How do you grip a protein surface where polar and oily side chains sit side by side? A binder has to cover the nonpolar ones while offering the polar ones a fair exchange for the water they lose. That is the problem posed by a helical site on a response regulator from Cyanophyceae, approached here with a 65-residue minibinder.

Target sequence: MSKKRILVIDDEKNLCTVIKACLENIGSWQVLVAQSGSEGLAVAKSEHPDAILLDVMMPDINGMLLFQRLQENLTTNNIPVILLTAKVQTVDLKEFSQLSIAGVISKPFDPLRLSELVANTLGWQF

Starting binder: PSLEEEYEREEDALEREFVEALRRKQEENGGSLSRRDMAEAIIRFMYELYLLEQEFKRRWRAAQQ

Here is the predicted structure of the unmutated complex.
């Protein structure tokens, strides 16, 4: 049975390293990492991941704008996206609920529980 | 190399050590990796990153004299 593939888009290198280790070793998933919005968009289009974890606060592009670009492309518009956000209050809950976002995970999070949170959000067997 | 370049190189080395530590433990355990092993590796990695950052800050302040 082929493993799920997750793309993590976050500019914090050390966090990506920890997330990748946890998702690979606890979740048993394949993990791709992008450290910028532009890299993330390119990888999503070429690698066709089964899900995306997307940081909202990146220096090159707002994560919400990146999400909109993913939704506008036929090759990526069906990929479920989970937002990683430092503060829920910086996200407009009304606007958020009108978007096709699979879920939100608040920073800071316990990386040892991340695979469980992702699986529960996406309805994946864990 | 600049202090920033040296810091980045040391940071990359700590990342490789973290990944290798997990791989080695997984091999020792027959392909599995416990949550305890993950937690210990993460805590060590975070602590070493903290020490590296403190050393970088100390050297940066000294270079401003």
């Amino acid at each position: 049975m082929s493993k799920k593939r997750i793309l993590v888009i976050d500019d914090e290198k050390n966090l990506c390293t920890v997330i990748k280790a946890c998702l690979e070793n606890i979740g048993s998933w394949q993990v791709l990492v992008a450290q910028s919005g532009s890299e993330g968009l390119a990888v999503a289009k070429s690698e066709h991941p089964d899900a995306i974890l997307l940081d909202v606060m990146m220096p090159d592009i707002n994560g919400m704008l990146l999400f909109q670009r993913l939704q506008e492309n036929l090759t990526t518009n069906n990929i479920p996206v989970i937002l990683l956000t430092a503060k829920v209050q910086t996200v407009d809950l009304k606007e958020f609920s009108q978007l096709s976002i699979a879920g939100v995970i608040s920073k800071p999070f316990d990386p040892l529980r991340l695979s469980e949170l992702v699986a529960n959000t996406l309805g994946w067997q864990f | 190399p600049s202090l920033e370049e040296e810091y980045e190189r040391e940071e990359d080395a700590l990342e490789r050590e973290f990944v290798e530590a997990l791989r080695r433990k997984q091999e020792e355990n027959g392909g599995s990796l416990s949550r305890r092993d993950m937690a210990e590796a993460i805590i060590r990695f975070m602590y070493e990153l903290y020490l590296l950052e403190q050393e970088f800050k100390r050297r940066w302040r000294a270079a401003q004299q």

All structures and outcomes here are computed rather than measured, so real binding may differ.

On the starting binder's first helix, D12 and E15 form salt bridges with target K13, E11 hydrogen-bonds to target N14, and F18 rests on target T17, V18 and A21. The loop contributes L33, and the second helix adds R35, M38, I42, F45 and L49. Each design mutates the incumbent, the best binder so far.

## Design 1: E15L/L49Y

Q: Is E15L/L49Y predicted to help or hurt?

A: Neither. Leucine gives up E15's salt bridge to target K13 and hydrogen bond to target T17, and Y49 loses L49's contact with target N14. The binder settles into a different pose, so the tie says little about the worth of those contacts. The starting design stays.

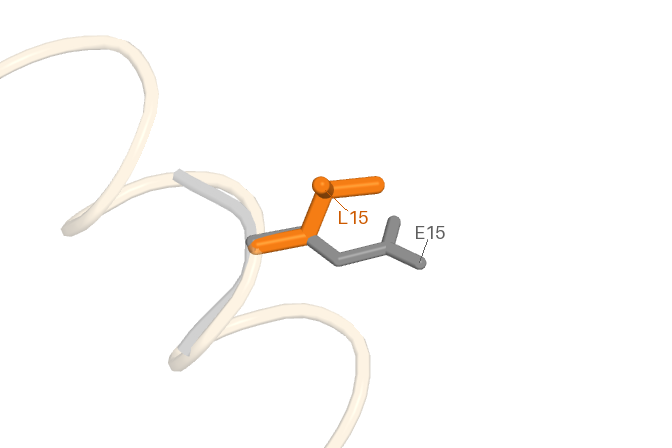
E15L with the old binder overlaid on the new pose, old side chain gray and new orange; target residues, blue in close-ups, are too distant to draw. These views use one predicted model apiece and draw its polar contacts as dashes; the text counts only contacts that most of the models share.

## Design 2: E11I/D12S/V19F/L33N

Q: Is E11I/D12S/V19F/L33N expected to bind more tightly than the incumbent?

A: No, about as tightly. The pose changes, and the links from E11, D12 and L33 to target N14, K13 and N25, respectively, disappear, as does V19's faint touch on target T17. These losses do not explain the tie, and nothing is kept.

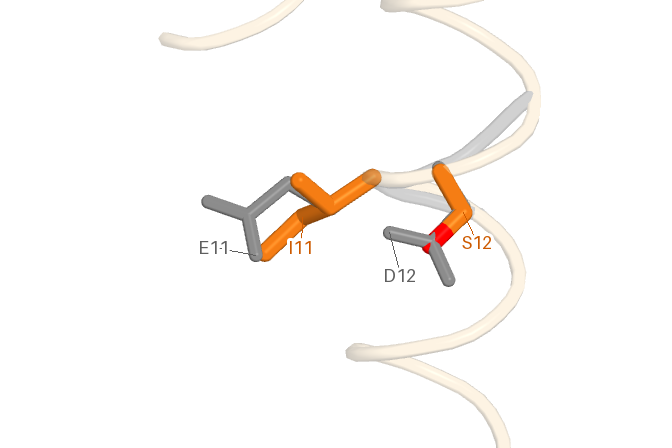
E11I and D12S, with the old binder overlaid on the new pose and no target residue in range.

## Design 3: E11R/E15I

Q: Will modelled binding be weaker after E11R/E15I?

A: No, about equal. The glutamates that served target K13, N14 and T17 become a cation and a hydrocarbon, neither of which finds a lasting partner. Again the binder sits differently, and the starting design remains the incumbent.

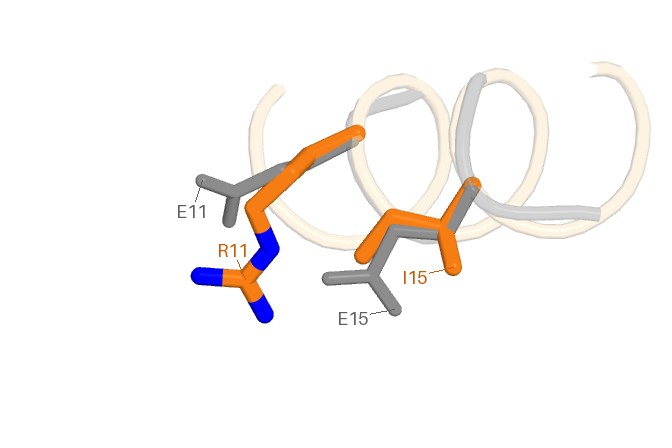
E15I and E11R, with the old binder superimposed on the new pose and no target residue nearby.

## Design 4: D37E/A39R/I42F/Q64E

Q: Is the prediction for D37E/A39R/I42F/Q64E better, worse or a tie?

A: Worse. In the incumbent, I42 lies against target V18 and A39 grazes target L112, while D37 and Q64 make no stable contact. The variant cannot be placed reliably. Crowding at binder positions 39 and 42 is plausible, but no single mutation can be blamed.

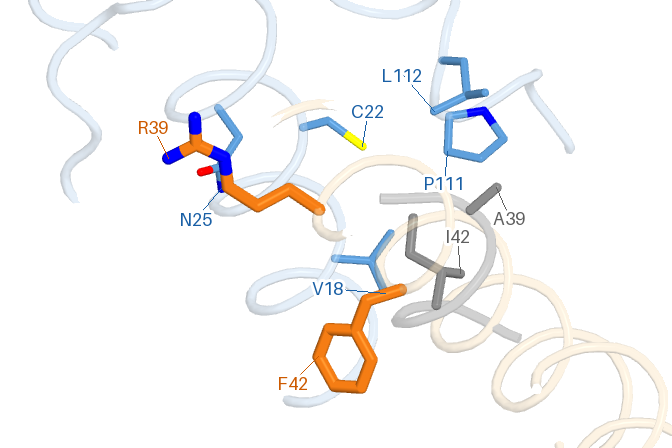
I42F and A39R with target V18, C22, N25, P111 and L112.

## Design 5: F18I/F45E

Q: Is F18I/F45E predicted to make the binder stickier?

A: No, likely unchanged. Between them, the phenylalanines cover target N14, T17, V18 and A21, whereas their replacements hold nothing steadily in a changed pose. The contacts leave this tie unexplained, and both rings stay.

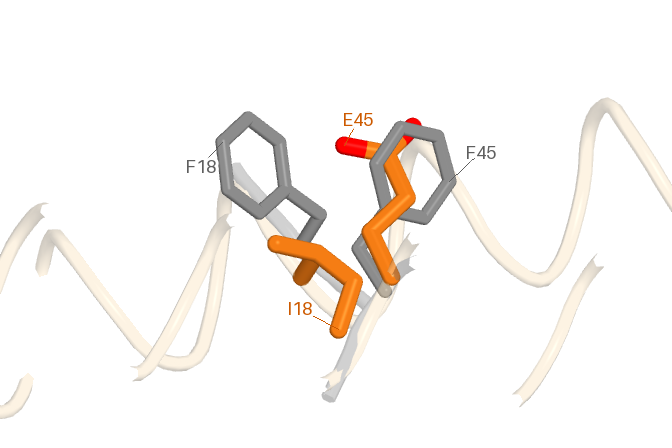
F18I and F45E, with the old binder overlaid on the new pose and the target too distant to draw.

## Design 6: F45Y

Q: Does F45Y help or hurt predicted binding?

A: It helps. F45 presses against target N14 and V18. Tyrosine keeps the contact with target V18, reaches target T17 and hydrogen-bonds to target N14. A ring tipped with a hydroxyl seems well suited to this border between nonpolar and polar surface. F45Y is carried forward.

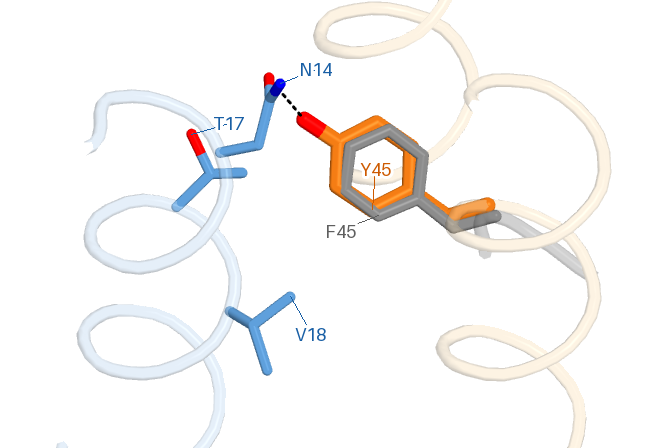
F45Y with target N14, T17 and V18.

## Design 7: E11N

Q: Is E11N expected to bind more tightly than the incumbent?

A: Yes, more tightly. Both side chains hydrogen-bond to target N14, so the contacts alone do not explain the gain. Perhaps a shorter, neutral amide makes that bond at a lower cost in flexibility and lost water. E11N joins the incumbent.

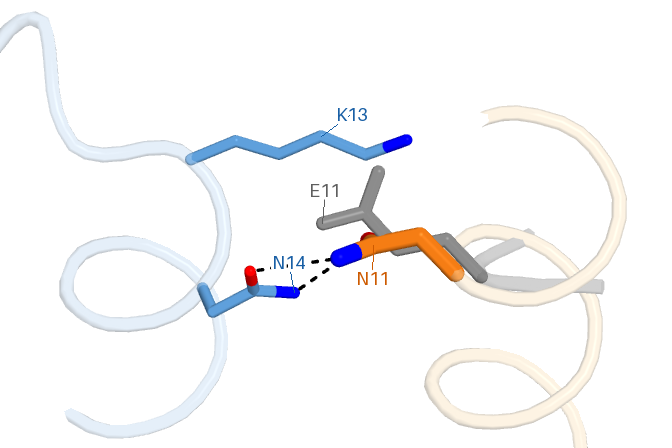
E11N with target K13 and N14.

## Design 8: E15Y/R35D

Q: Will modelled binding be weaker after E15Y/R35D?

A: Yes, weaker. The pose changes, with E15's bonds to target K13 and T17 gone, along with R35's hydrogen bond to the backbone of target L112. Both helices lose polar attachments together, so this design cannot separate their effects.

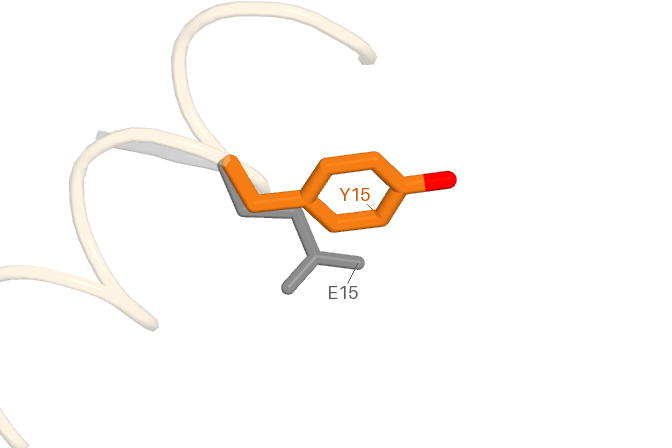
E15Y, with the old binder superimposed on the new pose and no target residue in range.

## Design 9: E8D/N11H/L22N/M38Y

Q: Is the prediction for E8D/N11H/L22N/M38Y better, worse or a tie?

A: Worse, by a wide margin. The binder shifts, losing N11's hydrogen bond to target N14 and M38's packing against target A21, C22 and N25. The marginal contacts of E8 and L22 vanish too. A rigid tyrosine may not fit where flexible methionine does, though the other mutations could share the blame.

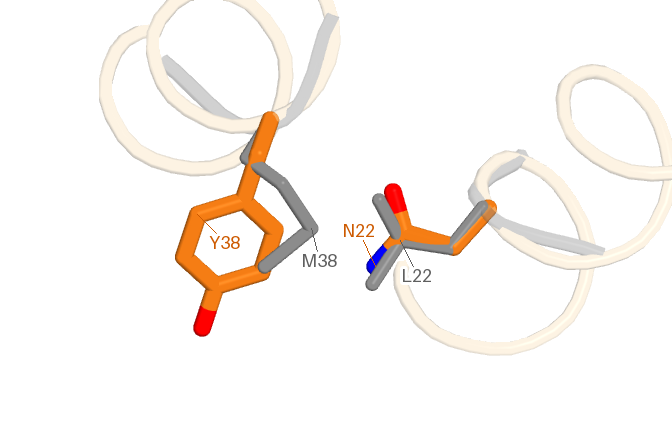
M38Y and L22N, with the old binder overlaid on the new pose and no target residue nearby.

## Design 10: D12L

Q: Is D12L predicted to make the binder stickier?

A: No, likely less sticky. D12 forms a salt bridge with target K13, and leucine offers no lasting contact in return. Because this mutation comes alone, it is good evidence that the charge pair matters in this pose. D12 stays.

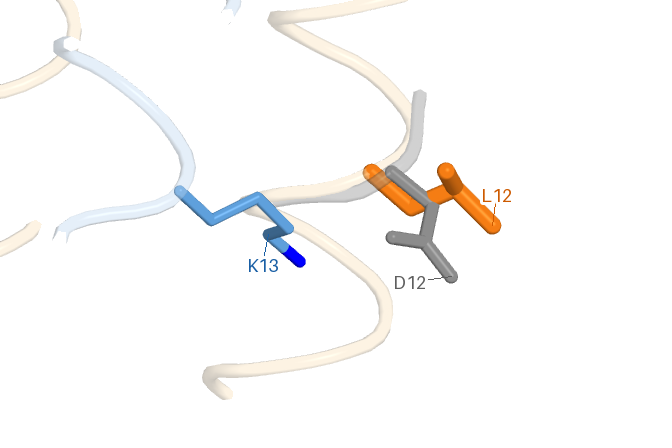
D12L with target K13.

## Design 11: E15D

Q: Is E15D expected to help or hurt?

A: Neither. Aspartate preserves the salt bridge to target K13 and the hydrogen bond and packing with target T17. It also hydrogen-bonds to target N14, while binder N11 gains a bond to target K13. Either acid appears adequate, and extra hydrogen bonds need not pay when they replace bonds to water. The incumbent keeps E15.

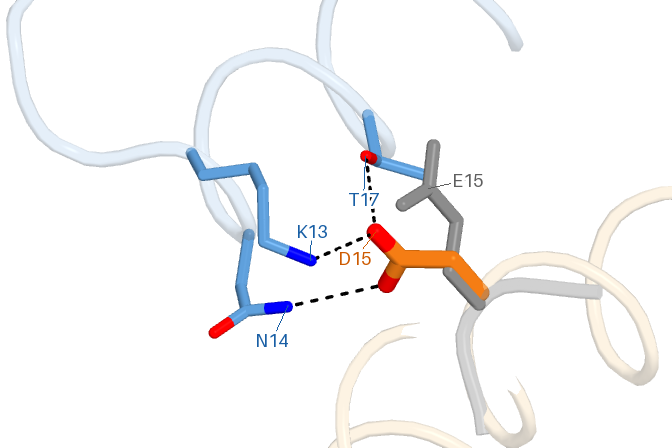
E15D with target K13, N14 and T17.

## Design 12: A39W

Q: Is A39W predicted to bind more tightly than the incumbent?

A: No, less tightly. Alanine only brushes target L112, whereas tryptophan lies against target P111 and L112, and binder M38 now reaches target L112 too. The added contacts do not explain the decline; possibly the large ring fits only with strain.

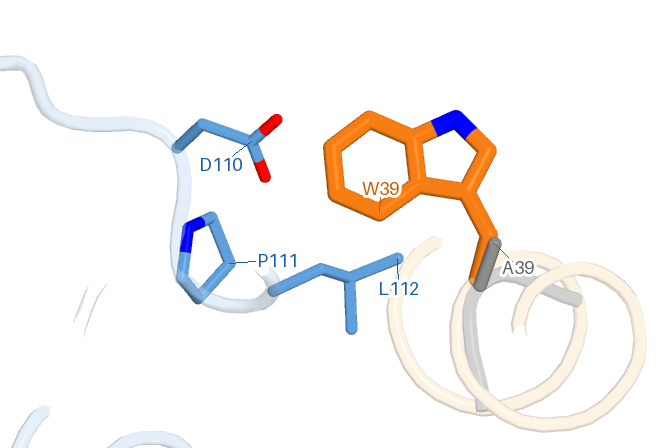
A39W with target D110, P111 and L112.

## Design 13: M38L/A39G

Q: Will modelled binding be weaker after M38L/A39G?

A: No, tighter. Where M38 covers target A21, C22 and N25, leucine covers the more uniformly nonpolar target C22, I26 and L112. G39, like alanine, just grazes target L112. Binder Q26 gains a hydrogen bond to target N25, and binder R35 now leans on target I26 and L112. The helix may be seating more snugly, though neither mutation is tested alone. Both are kept.

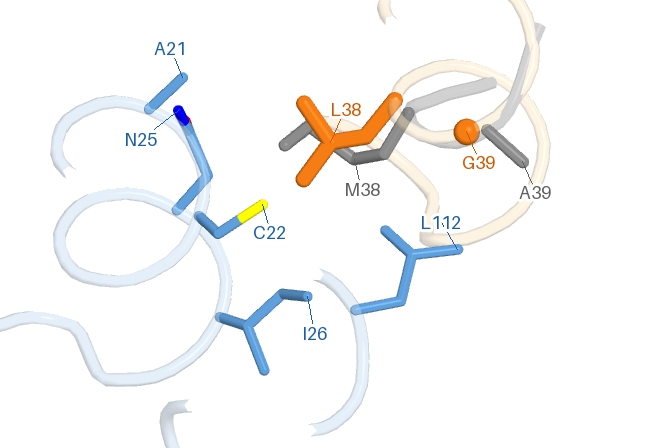
M38L and A39G with target A21, C22, N25, I26 and L112.

## Design 14: D12N/E15R/F18T/I42H

Q: Is the prediction for D12N/E15R/F18T/I42H better, worse or a tie?

A: Far worse. The acids paired with target K13 are gone, one swapped for a positive charge. Polar residues also replace F18, which covers target T17 and A21, and I42, which covers target V18 and P111. None of the newcomers holds on in the altered pose, probably because charge pairing and nonpolar packing are disrupted together.

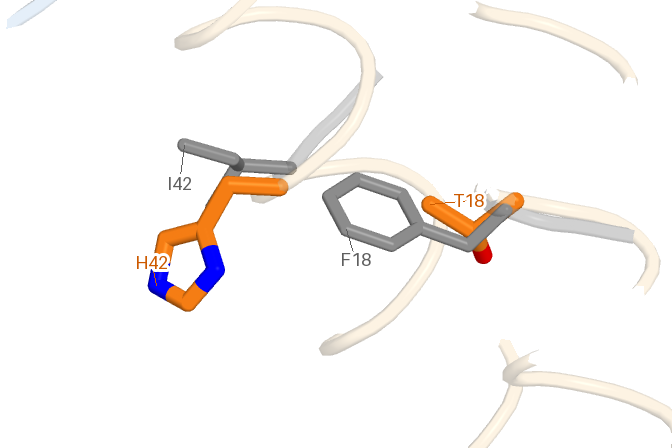
I42H and F18T, with the old binder overlaid on the new pose and the target too distant to draw.

## Design 15: Q26T/L38Y

Q: Is Q26T/L38Y predicted to make the binder stickier?

A: No, likely much less sticky. The binder moves, losing Q26's hydrogen bond to target N25 and L38's hold on target C22, I26 and L112. Tyrosine at binder position 38 again accompanies a steep drop, suggesting it is too bulky, although it has company both times.

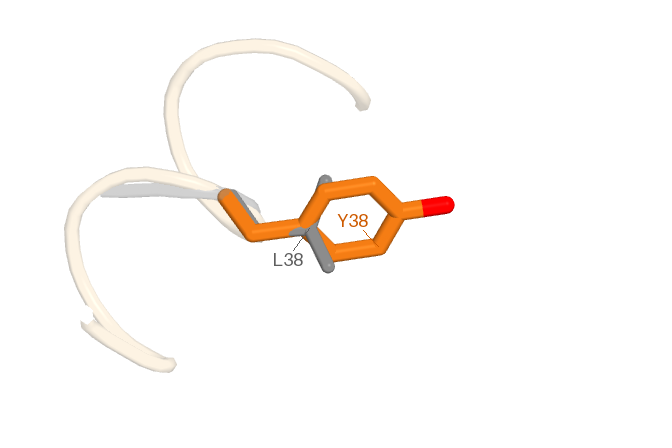
L38Y, with the old binder superimposed on the new pose and no target residue nearby.

## Design 16: V19L/L33I/R35D/L49V

Q: Does V19L/L33I/R35D/L49V help or hurt predicted binding?

A: It helps. I33 and V49 keep their predecessors' contacts with target N25 and N14, respectively, and position 19 stays out of the interface. D35 only skims target I26 and L112, giving up arginine's packing and backbone hydrogen bond, while binder M46 gains contact with target V18. Subtle repacking may be responsible, but no single mutation earns the credit. All four are kept.

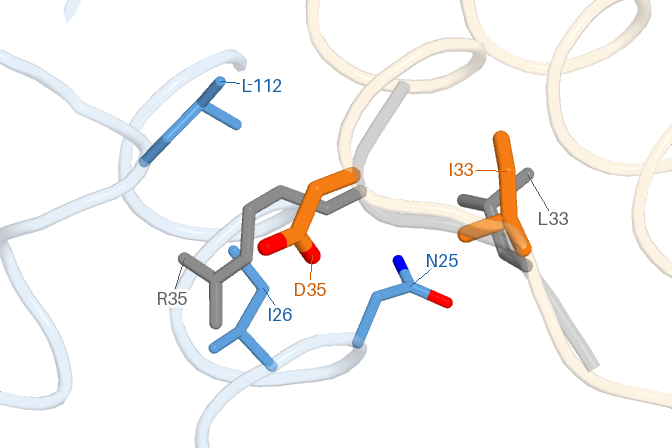
R35D and L33I with target N25, I26 and L112.

## What this target wants

Design 16 is the best overall, with a confidently modelled interface and far better predicted binding than the start. It carries E11N/V19L/L33I/R35D/M38L/A39G/F45Y/L49V.

Final binder: PSLEEEYERENDALEREFLEALRRKQEENGGSISDRDLGEAIIRYMYEVYLLEQEFKRRWRAAQQ

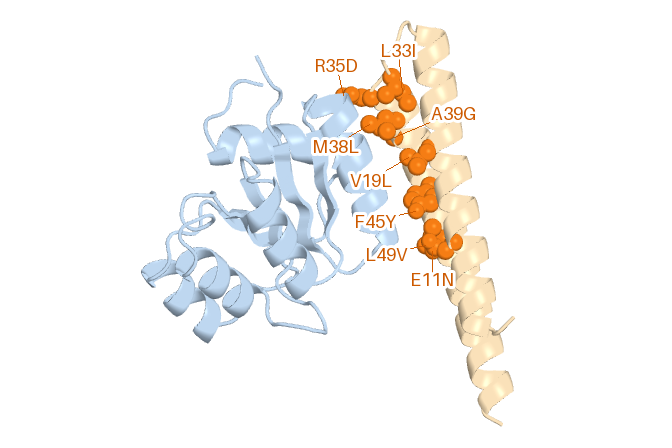
The final complex, with the target pale blue, the binder pale orange and side chains that differ from the start as orange spheres.

At the polar end of the site, the predictions favor aspartate at binder position 12 and either acid at 15, both facing target K13. For target N14, they favor asparagine at binder position 11 and tyrosine at 45, whose ring also covers target T17 and V18. These preferences have the cleanest support, coming from single mutations.

Elsewhere, the evidence comes mostly from combinations. The favored binder sets nonpolar F18, L38, I42 and M46 against the patch formed by target V18, A21, C22, I26, P111 and L112. It meets target N25 with the amide of Q26 and the aliphatic I33, and it can do without arginine at position 35.

The predictions argue against leucine at binder position 12 and tryptophan at 39 and, less conclusively, against tyrosine at 38 or stripping the acids and nonpolar core together. They favor matched polar partners at one end of the site and compact nonpolar packing at the other, with binder position 39 kept small.